Interviewer: The target is bS20, a protein of the bacterial small ribosomal subunit, and the binder is a 121-residue nanobody. Residues are numbered sequentially along each chain, not by an antibody scheme.
Target sequence: MANHRSAEKRHRQNLKRRARNRSARAEIRTTIKATLQSIKEGNGEKAAEKAQQATRLLDKGVSHGLVHRNAARRRISRLHRRLAQQAKE
Starting nanobody sequence: QVQLQESGGGLEQPGGSLRLSCATSGVKLYLFAIGWYRQAPGKQRELVATFESFNTIKYADFVEGRFTISRDNAKNTVYLQMNGLRPEDTAVYYCHARRLFPIPGEPDDYWGQGTQVTVSS

In silico complex, binder last:
């Protein structure tokens, strides 16, 4: 019985952490989507700006254990290639 | 296929002015950090001024407000306006471009051949 409050506190903190992590992952997805949309629109400067933001968020996500390192590297590499290809069009 | 070609160097008097140009090809300026380095005889190559990102410019401390970096996106050209020239500014000036978004298998850095700036006493 003495540990009931400690267990409740840990549960609340876990819920807060999970919500924060979901929000962080959602921001990554949204920024990647915005980058890809800017590429589709032919707006290279906006796309480059968003791509830089997406790269920073992915690197932060790896640092925080939200994204696997290899998955982040693949996503970043694909984004950079798409951006370079758009610049040639 | 990225190529950088400097021009505008020459001989000038102390207090004089020069404008250097870096014509770029095979590059969109928003994909690169682009700027100027210099190398005097017997010294290491050193930063003068660069666009570190789209809206961020960095100047070396020795510039002391005398030089201004700028760019013309329509001409794919980066400039260095050099005012208040001093004999210690004598060096080969190099245009430098670094990819902001690295691509595996491609170089990250590109250098021009350099243009000589000489400031007499």
């Amino acid at each position: 019985m003495a540990n009931h409050r400690s267990a409740e506190k840990r549960h609340r903190q876990n819920l807060k952490r999970r919500a924060r992590n979901r929000s962080a992952r959602a921001e990554i997805r949204t920024t990647i989507k915005a980058t890809l949309q800017s590429i589709k629109e032919g707006n290279g400067e906006k796309a480059a700006e968003k791509a830089q933001q997406a790269t920073r968020l992915l690197d932060k996500g790896v640092s925080h254990g939200l994204v696997h390192r290899n998955a982040a590297r693949r996503r970043i590499s694909r984004l950079h290639r798409r951006l370079a290809q758009q610049a040639k069009e | 296929q990225v190529q950088l070609q400097e021009s505008g160097g020459g001989l000038e008097q102390p207090g004089g002015s020069l404008r250097l140009s870096c014509a770029t090809s095979g590059v969109k300026l928003y994909l690169f950090a682009i700027g100027w380095y210099r190398q005097a005889p017997g010294k290491q190559r050193e930063l003068v001024a660069t666009f570190e990102s789209f809206n961020t410019i960095k100047y070396a401390d020795f510039v002391e407000g005398r030089f201004t970096i700028s760019r013309d996106n329509a001409k794919n050209t980066v400039y260095l306006q050099m005012n208040g020239l001093r004999p210690e500014d004598t060096a080969v000036y190099y245009c430098h471009a670094r990819r902001l978004f690295p691509i595996p298998g491609e170089p990250d850095d590109y250098w021009g051949q350099g243009t000589q700036v000489t400031v007499s006493s």
Where does the nanobody sit, and how much of this is measured?

Designer: None of it is measured: the structures and the effects on binding are all inferred by computation. In the model, the nanobody sits across two helical stretches of the target, roughly Gly44 to Gln52 and His80 to Ala87. That surface mixes small alanines and Leu83 with polar and charged groups. From the binder's first loop, Lys28 rests on the target's Ala87, while Tyr30 covers Gly44 and Glu45 and hydrogen-bonds to Gln86. Phe54, in the second loop, lies on Ala48 and Glu49. In the third loop, Phe101 nestles among Ala48, Ala51, Gln52, His80 and Leu83, and the backbone of Pro102 hydrogen-bonds to His80. This is the first template.

Interviewer: Take serine in place of Tyr30 with tyrosine in place of Leu31. Is this pair predicted to reduce binding to the target?

Designer: Yes, by a wide margin. Tyr30 covers the target's Gly44 and Glu45, and Leu31 lightly touches Ala48, Leu83, Ala84 and Ala87. With both changed, the model finds no arrangement it trusts, so new contacts can't be read. Serine is probably too small to replace Tyr30's cover, but the pair can't be separated. The template stays.

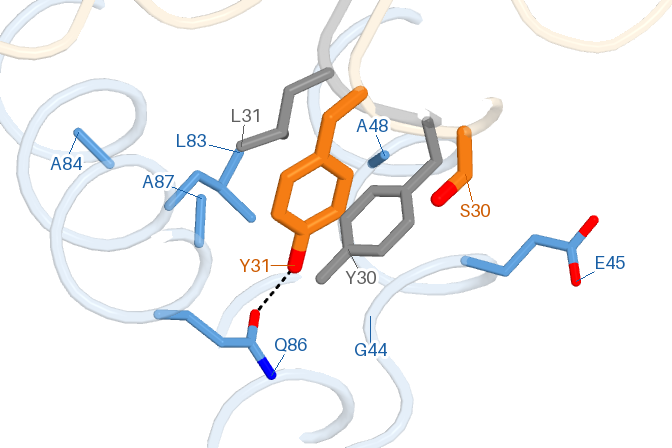
Serine in place of Tyr30 and tyrosine in place of Leu31, with old side chains gray, new ones orange and the target's Gly44, Glu45, Leu83 and Gln86 among those in blue. These views use one predicted model apiece and draw its polar contacts as dashes; only those that persist from model to model count as bonds in the text.

Interviewer: Next, leucine in place of Tyr30 and isoleucine in place of Phe101. Is predicted binding better after these mutations, or not?

Designer: Not. It's far worse. Phe101 fills the space between the target's two helical stretches, touching Ala48, Ala51, Gln52, His80 and Leu83. Both replacements are greasy but not aromatic, which may cost contact area. The variant's pose is unreliable, and neither mutation can be blamed alone. The template is unchanged.

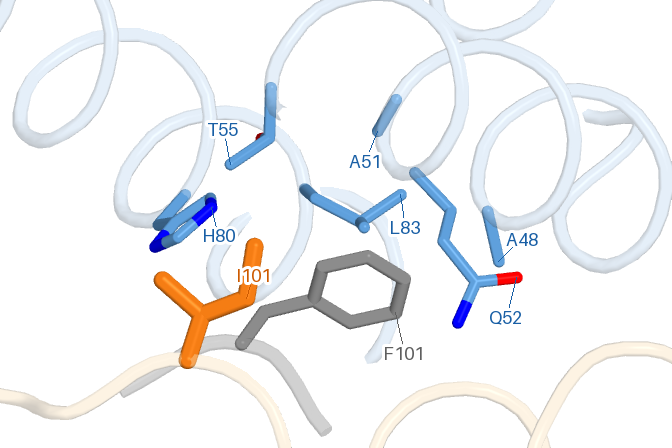
Isoleucine in place of Phe101, laid onto the template's pose, with the target's Ala48, Ala51, Gln52, His80 and Leu83.

Interviewer: I'd welcome your opinion on whether valine in place of Leu31, together with isoleucine in place of Phe101, pushes the predicted affinity up or down.

Designer: Down, and strongly. Again the model offers no dependable pose. Both new side chains are smaller than the old ones, so the likely cost is lost cover over the target's alanines and Leu83. Phe101 and Leu31 both stay in the template.

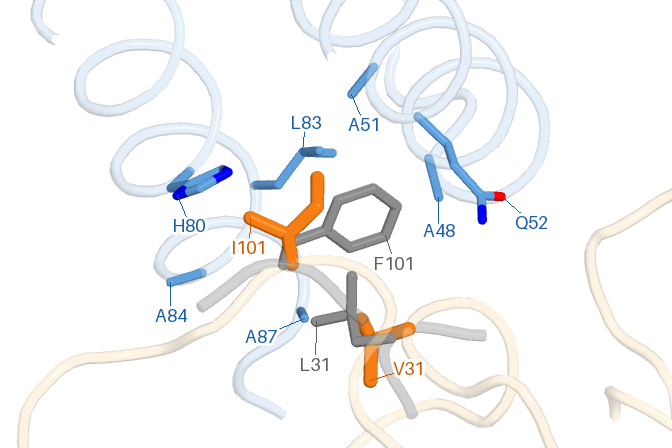
Valine in place of Leu31 and isoleucine in place of Phe101, with the target's Ala48, Gln52, His80, Leu83 and Ala87.

Interviewer: Now tyrosine in place of Ile103 and glutamic acid in place of Asp108. Does the model expect this pair to reduce binding?

Designer: No, it expects an increase. Ile103 only grazes the target's Arg81 and Ala84; Tyr103 lies against His80, Arg81 and Ala84. Residue 108 has no steady contact before or after. The larger aromatic ring plausibly helps, though the pair was not split. Elsewhere, Tyr30 gains Ala48 but loses its hydrogen bond to Gln86, and Pro104's backbone gains one to Arg81. Both mutations join the template.

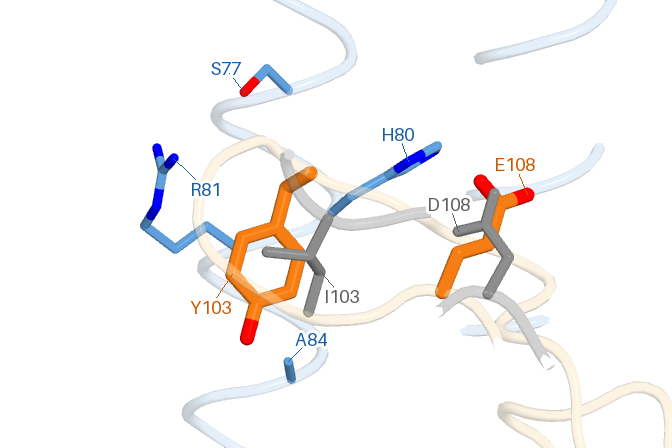
Tyrosine in place of Ile103 and glutamic acid in place of Asp108, with the target's Ser77, His80, Arg81 and Ala84.

Interviewer: On that new template, try glutamine in place of Tyr30 and isoleucine in place of Tyr103. Is binding predicted to be better, or not?

Designer: Not. It's much worse, with no reliable pose. Tyr30 now covers the target's Gly44, Glu45 and Ala48, and glutamine has no ring to do that. Isoleucine also undoes the tyrosine just gained at 103, so the loss may come from either position or both. Neither is kept.

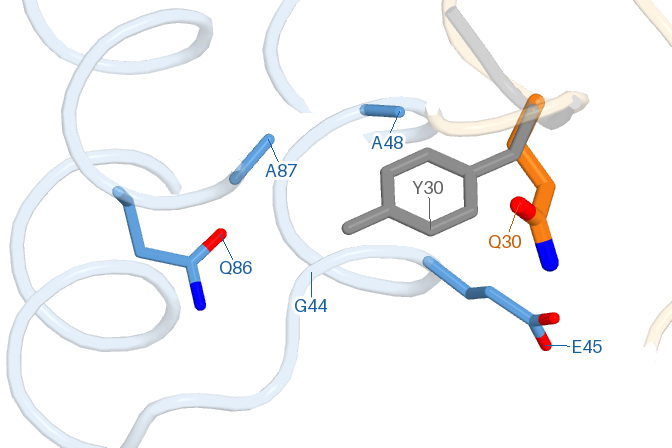
Glutamine in place of Tyr30, laid onto the template's pose, with the target's Gly44, Glu45, Ala48, Gln86 and Ala87.

Interviewer: I'd like your view on tyrosine in place of Phe54 plus lysine in place of Phe101. Does the pair push predicted affinity up or down?

Designer: Down, by a lot. In the current template Phe54 has no steady contact with the target, whereas Phe101 is still buried among Ala48, Ala51, Gln52, His80 and Leu83. Lysine brings a positive charge to that largely greasy spot, a likely problem. The pose is too uncertain to show more, and the template stands.

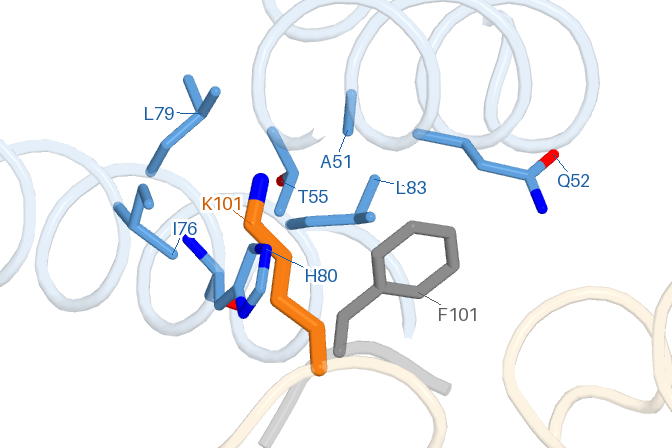
Lysine in place of Phe101, laid onto the template's pose, with the target's Ala51, Gln52, His80 and Leu83.

Interviewer: A single mutation now: tyrosine in place of Pro102. Is it predicted to reduce binding?

Designer: Yes, it reduces it, though less drastically. Pro102's backbone hydrogen bond to the target's His80 disappears, leaving only a glancing touch. Tyr103 also leaves His80 and Arg81 for Lys88, and Pro104 loses its backbone bond to Arg81. Phe54 gains contact with Glu45, without making up the difference. Tyrosine's extra bulk probably shifts the loop. Pro102 remains.

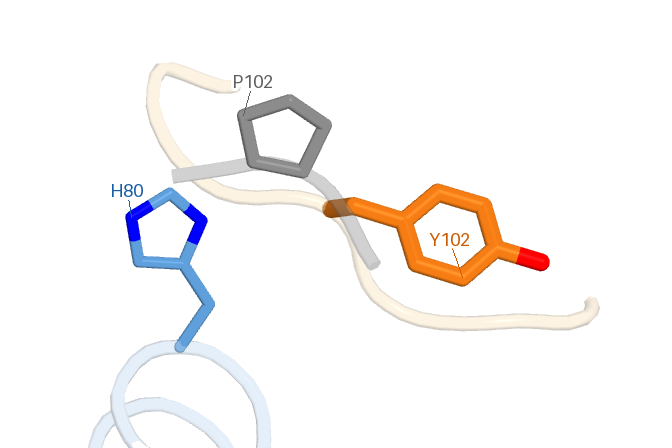
Tyrosine in place of Pro102, with the target's His80.

Interviewer: What about phenylalanine in place of Leu29 and asparagine in place of Phe54? Is predicted binding better after them, or not?

Designer: Better, yes. The contacts don't say why: neither position has a steady contact with the target before or after. At least the greasy Phe54 seems dispensable in this setting. Both mutations are carried forward, with no way to divide the credit.

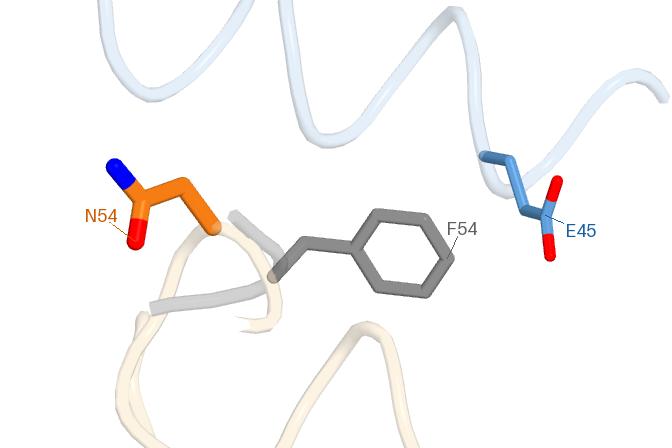
Asparagine in place of Phe54, with the target's Glu45.

Interviewer: Consider tyrosine in place of Phe101 and isoleucine in place of Pro102. Would you expect predicted affinity to go up or down?

Designer: Down, heavily. Tyrosine keeps the ring of Phe101 but adds a polar hydroxyl, which may sit poorly beside the target's alanines and Leu83. Isoleucine replaces the proline whose backbone bonds to His80. With no trustworthy pose, the two effects can't be told apart. The template holds.

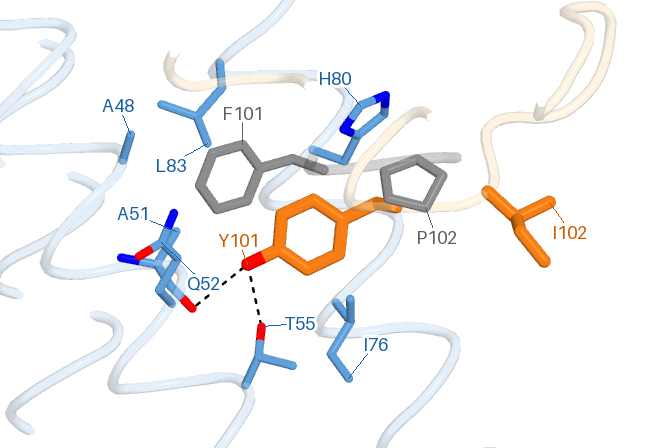
Tyrosine in place of Phe101 and isoleucine in place of Pro102, with the target's Ala48, Ala51, Gln52, His80 and Leu83.

Interviewer: And serine in place of Pro102 with glutamine in place of Tyr103: does the model say this reduces binding?

Designer: Yes, greatly. Ser102 keeps the backbone hydrogen bond to the target's His80. Gln103's side chain bonds to the backbone of His80 and still touches Ala84, but the packing against His80 and Arg81 is gone. A new hydrogen bond apparently doesn't repay the lost ring, although serine may contribute. Neither mutation is adopted.

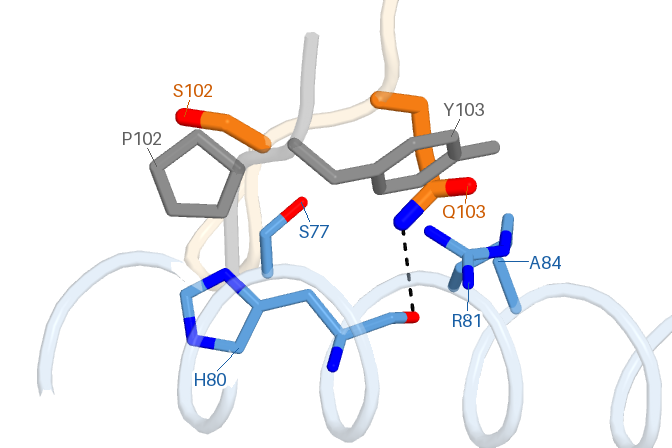
Serine in place of Pro102 and glutamine in place of Tyr103, with the target's Ser77, His80, Arg81 and Ala84.

Interviewer: Then aspartic acid in place of Ser53 and glycine in place of Pro102. Is binding predicted to be better, or not?

Designer: Not. It's worse, and the contacts don't explain it. Gly102 keeps the backbone bond to the target's His80, residue 53 has no steady contact either way, and Asn54 even gains a hydrogen bond to Glu45. The template is unchanged.

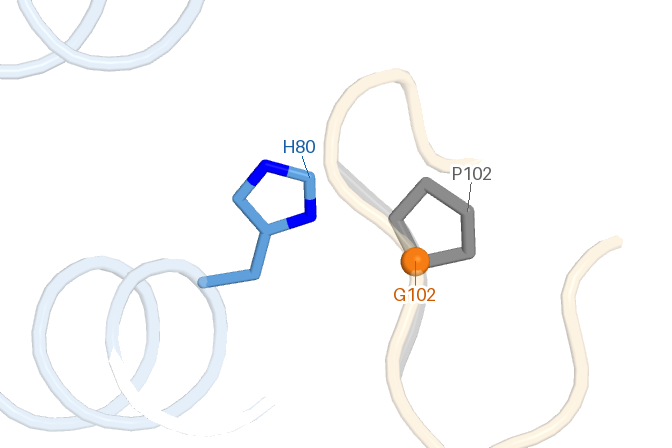
Glycine in place of Pro102, with the target's His80.

Interviewer: I'm curious whether glycine in place of Ser53 plus threonine in place of Tyr103 pushes predicted affinity up or down.

Designer: Down, by a large step. Thr103 still touches the target's Arg81 but loses His80 and Ala84, as expected for a much smaller side chain with no ring. Glu106 picks up a salt bridge with Lys88, which doesn't rescue the variant. Residue 53 makes no steady contact, though its part can't be excluded. Tyr103 stays.

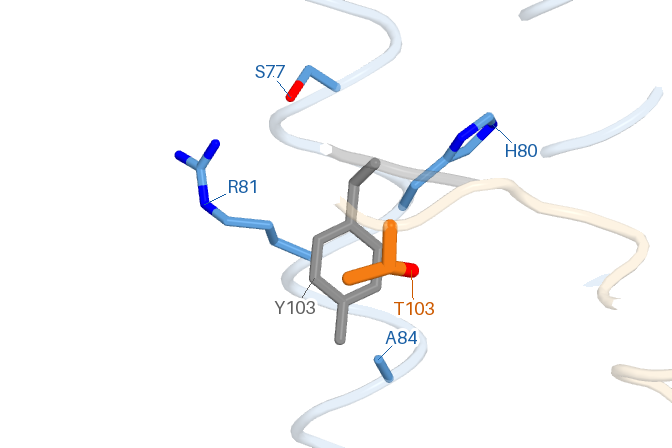
Threonine in place of Tyr103, with the target's Ser77, His80, Arg81 and Ala84.

Interviewer: Arginine in place of Tyr30, with threonine in place of Pro104. Is that predicted to reduce binding?

Designer: Yes, very much so. Arginine could in principle pair with the target's Glu45, but the model finds no dependable pose. It gives up Tyr30's aromatic cover of Gly44, Glu45 and Ala48, a possible cause. Pro104 only brushes Ser77 and Arg81, and threonine's share is unknown. The template carries on as it was.

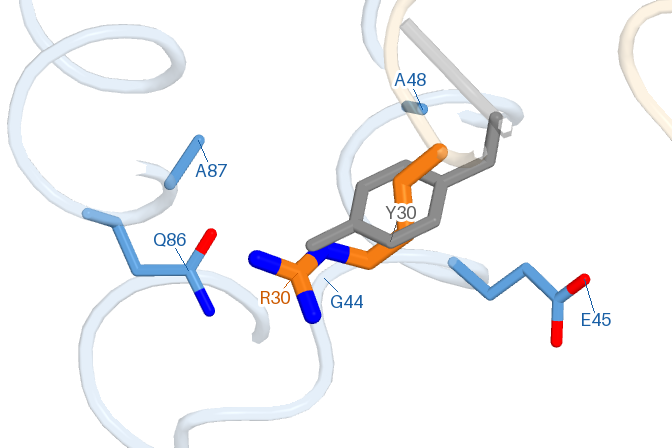
Arginine in place of Tyr30, with the target's Gly44, Glu45, Ala48, Gln86 and Ala87.

Interviewer: Lysine in place of Leu31 and glutamic acid in place of Phe101: is predicted binding better, or not?

Designer: Not. It's far worse. Leu31 sits on the target's Leu83, and Phe101 lies in the greasy patch beside it. Putting a charge at each position likely costs too much there. The pose is unreliable and the pair inseparable, so both original residues remain.

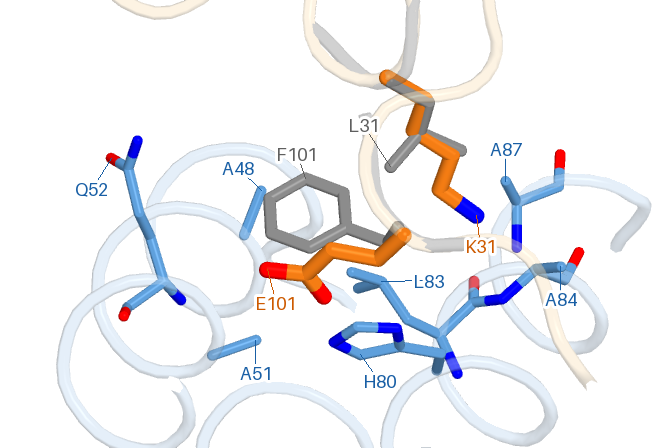
Lysine in place of Leu31 and glutamic acid in place of Phe101, laid onto the template's pose, with the target's Ala48, Ala51, His80, Leu83 and Ala87.

Interviewer: Tryptophan in place of Phe101, on its own. Up or down for predicted affinity?

Designer: Down, sharply, and here a single mutation carries the whole effect. Tryptophan is aromatic and greasy but larger than phenylalanine, so it may simply not fit between the target's Ala48, Ala51, Gln52, His80 and Leu83. The model gives no firm pose to confirm that. Phe101 stays.

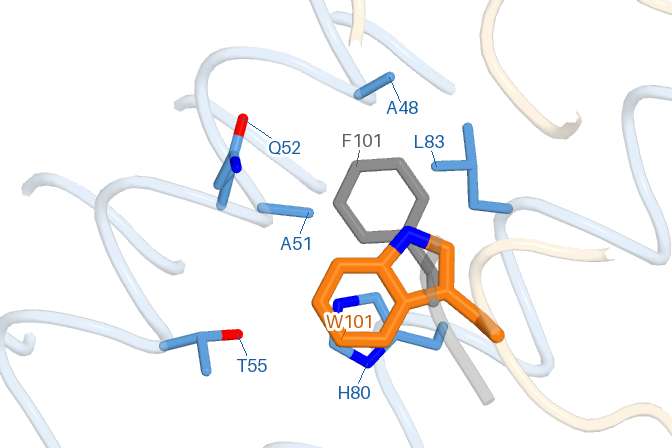
Tryptophan in place of Phe101, with the target's Ala48, Ala51, Gln52, His80 and Leu83.

Interviewer: Histidine in place of Ser53 and asparagine in place of Pro104. Does this pair reduce predicted binding?

Designer: No, binding roughly holds, with no gain either. His53 forms a hydrogen bond to the target's Gln52, and Asn104's backbone bonds to Ser77 and Arg81. Extra polar contacts don't guarantee a better prediction. The template keeps Ser53 and Pro104.

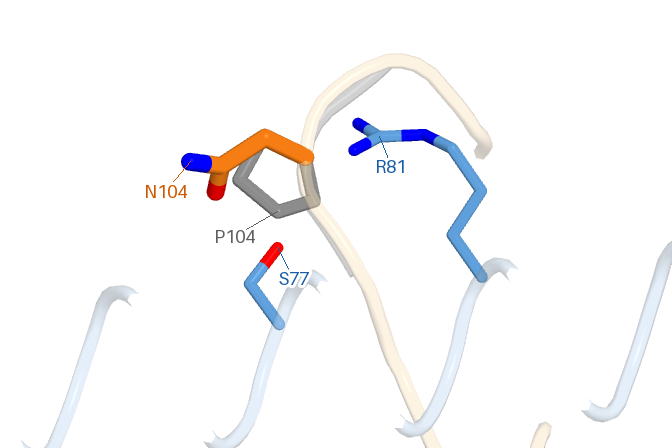
Asparagine in place of Pro104, with the target's Ser77 and Arg81.

Interviewer: Aspartic acid in place of Pro104, alone. Is binding predicted to be better, or not?

Designer: Better, yes. Asp104 forms a salt bridge with the target's Arg73, and its backbone bonds to Ser77 and Arg81. Asparagine made the same backbone bonds without a gain, albeit alongside His53, so the negative charge is the likely difference. This mutation enters the template.

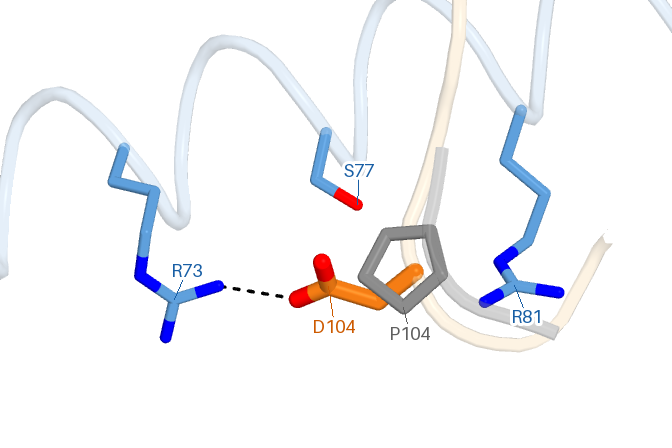
Aspartic acid in place of Pro104, with the target's Arg73, Ser77 and Arg81.

Interviewer: Which design comes out best overall, and what does it carry?

Designer: The template as it now stands, predicted to bind far better than the start. It carries Phe29, Asn54, Tyr103, Asp104 and Glu108, and its modelled interface is confident. Whether it really binds is unknown.
Final nanobody sequence: QVQLQESGGGLEQPGGSLRLSCATSGVKFYLFAIGWYRQAPGKQRELVATFESNNTIKYADFVEGRFTISRDNAKNTVYLQMNGLRPEDTAVYYCHARRLFPYDGEPEDYWGQGTQVTVSS

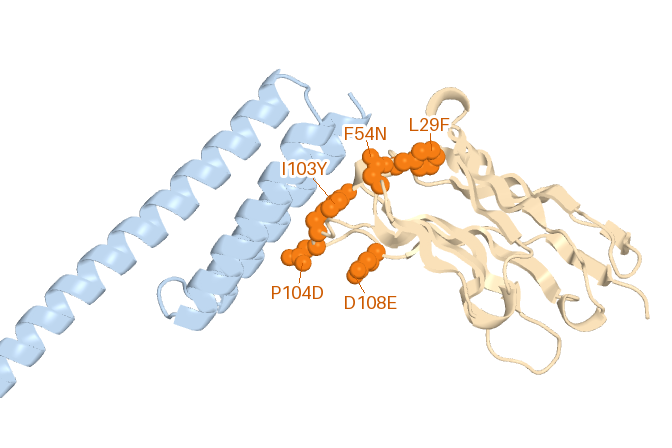
The whole final complex, with the target pale blue, the binder pale orange and the side chains that differ from the start shown as orange spheres.

Interviewer: So what does this target want from a binder?

Designer: The predictions favor phenylalanine at binder position 101, above all. Isoleucine, tyrosine, tryptophan, lysine and glutamic acid all fare far worse there, though only tryptophan was tried alone. The pocket formed by the target's Ala48, Ala51, Gln52, His80 and Leu83 seems to want a greasy ring of just that size.

Position 103 favors tyrosine, lying across His80, Arg81 and Ala84; isoleucine, glutamine and threonine look poorer, always with a partner mutation. Tyrosine at 30 and leucine at 31 also look worth keeping, to cover Gly44, Glu45 and Ala48 and to meet Leu83. Every change there came in a losing pair, so that advice is less certain.

Proline is favored at 102. Tyrosine alone is worse, and the serine and glycine pairs lose even with the backbone bond to His80 intact. At 104, an acid suits the basic Arg73.

Positions 29, 53, 54 and 108 tell us less, since their effects were never isolated. What the predictions advise against is putting charge into the greasy center, trading aromatic cover for a lone hydrogen bond, or judging a variant by how many contacts it gains.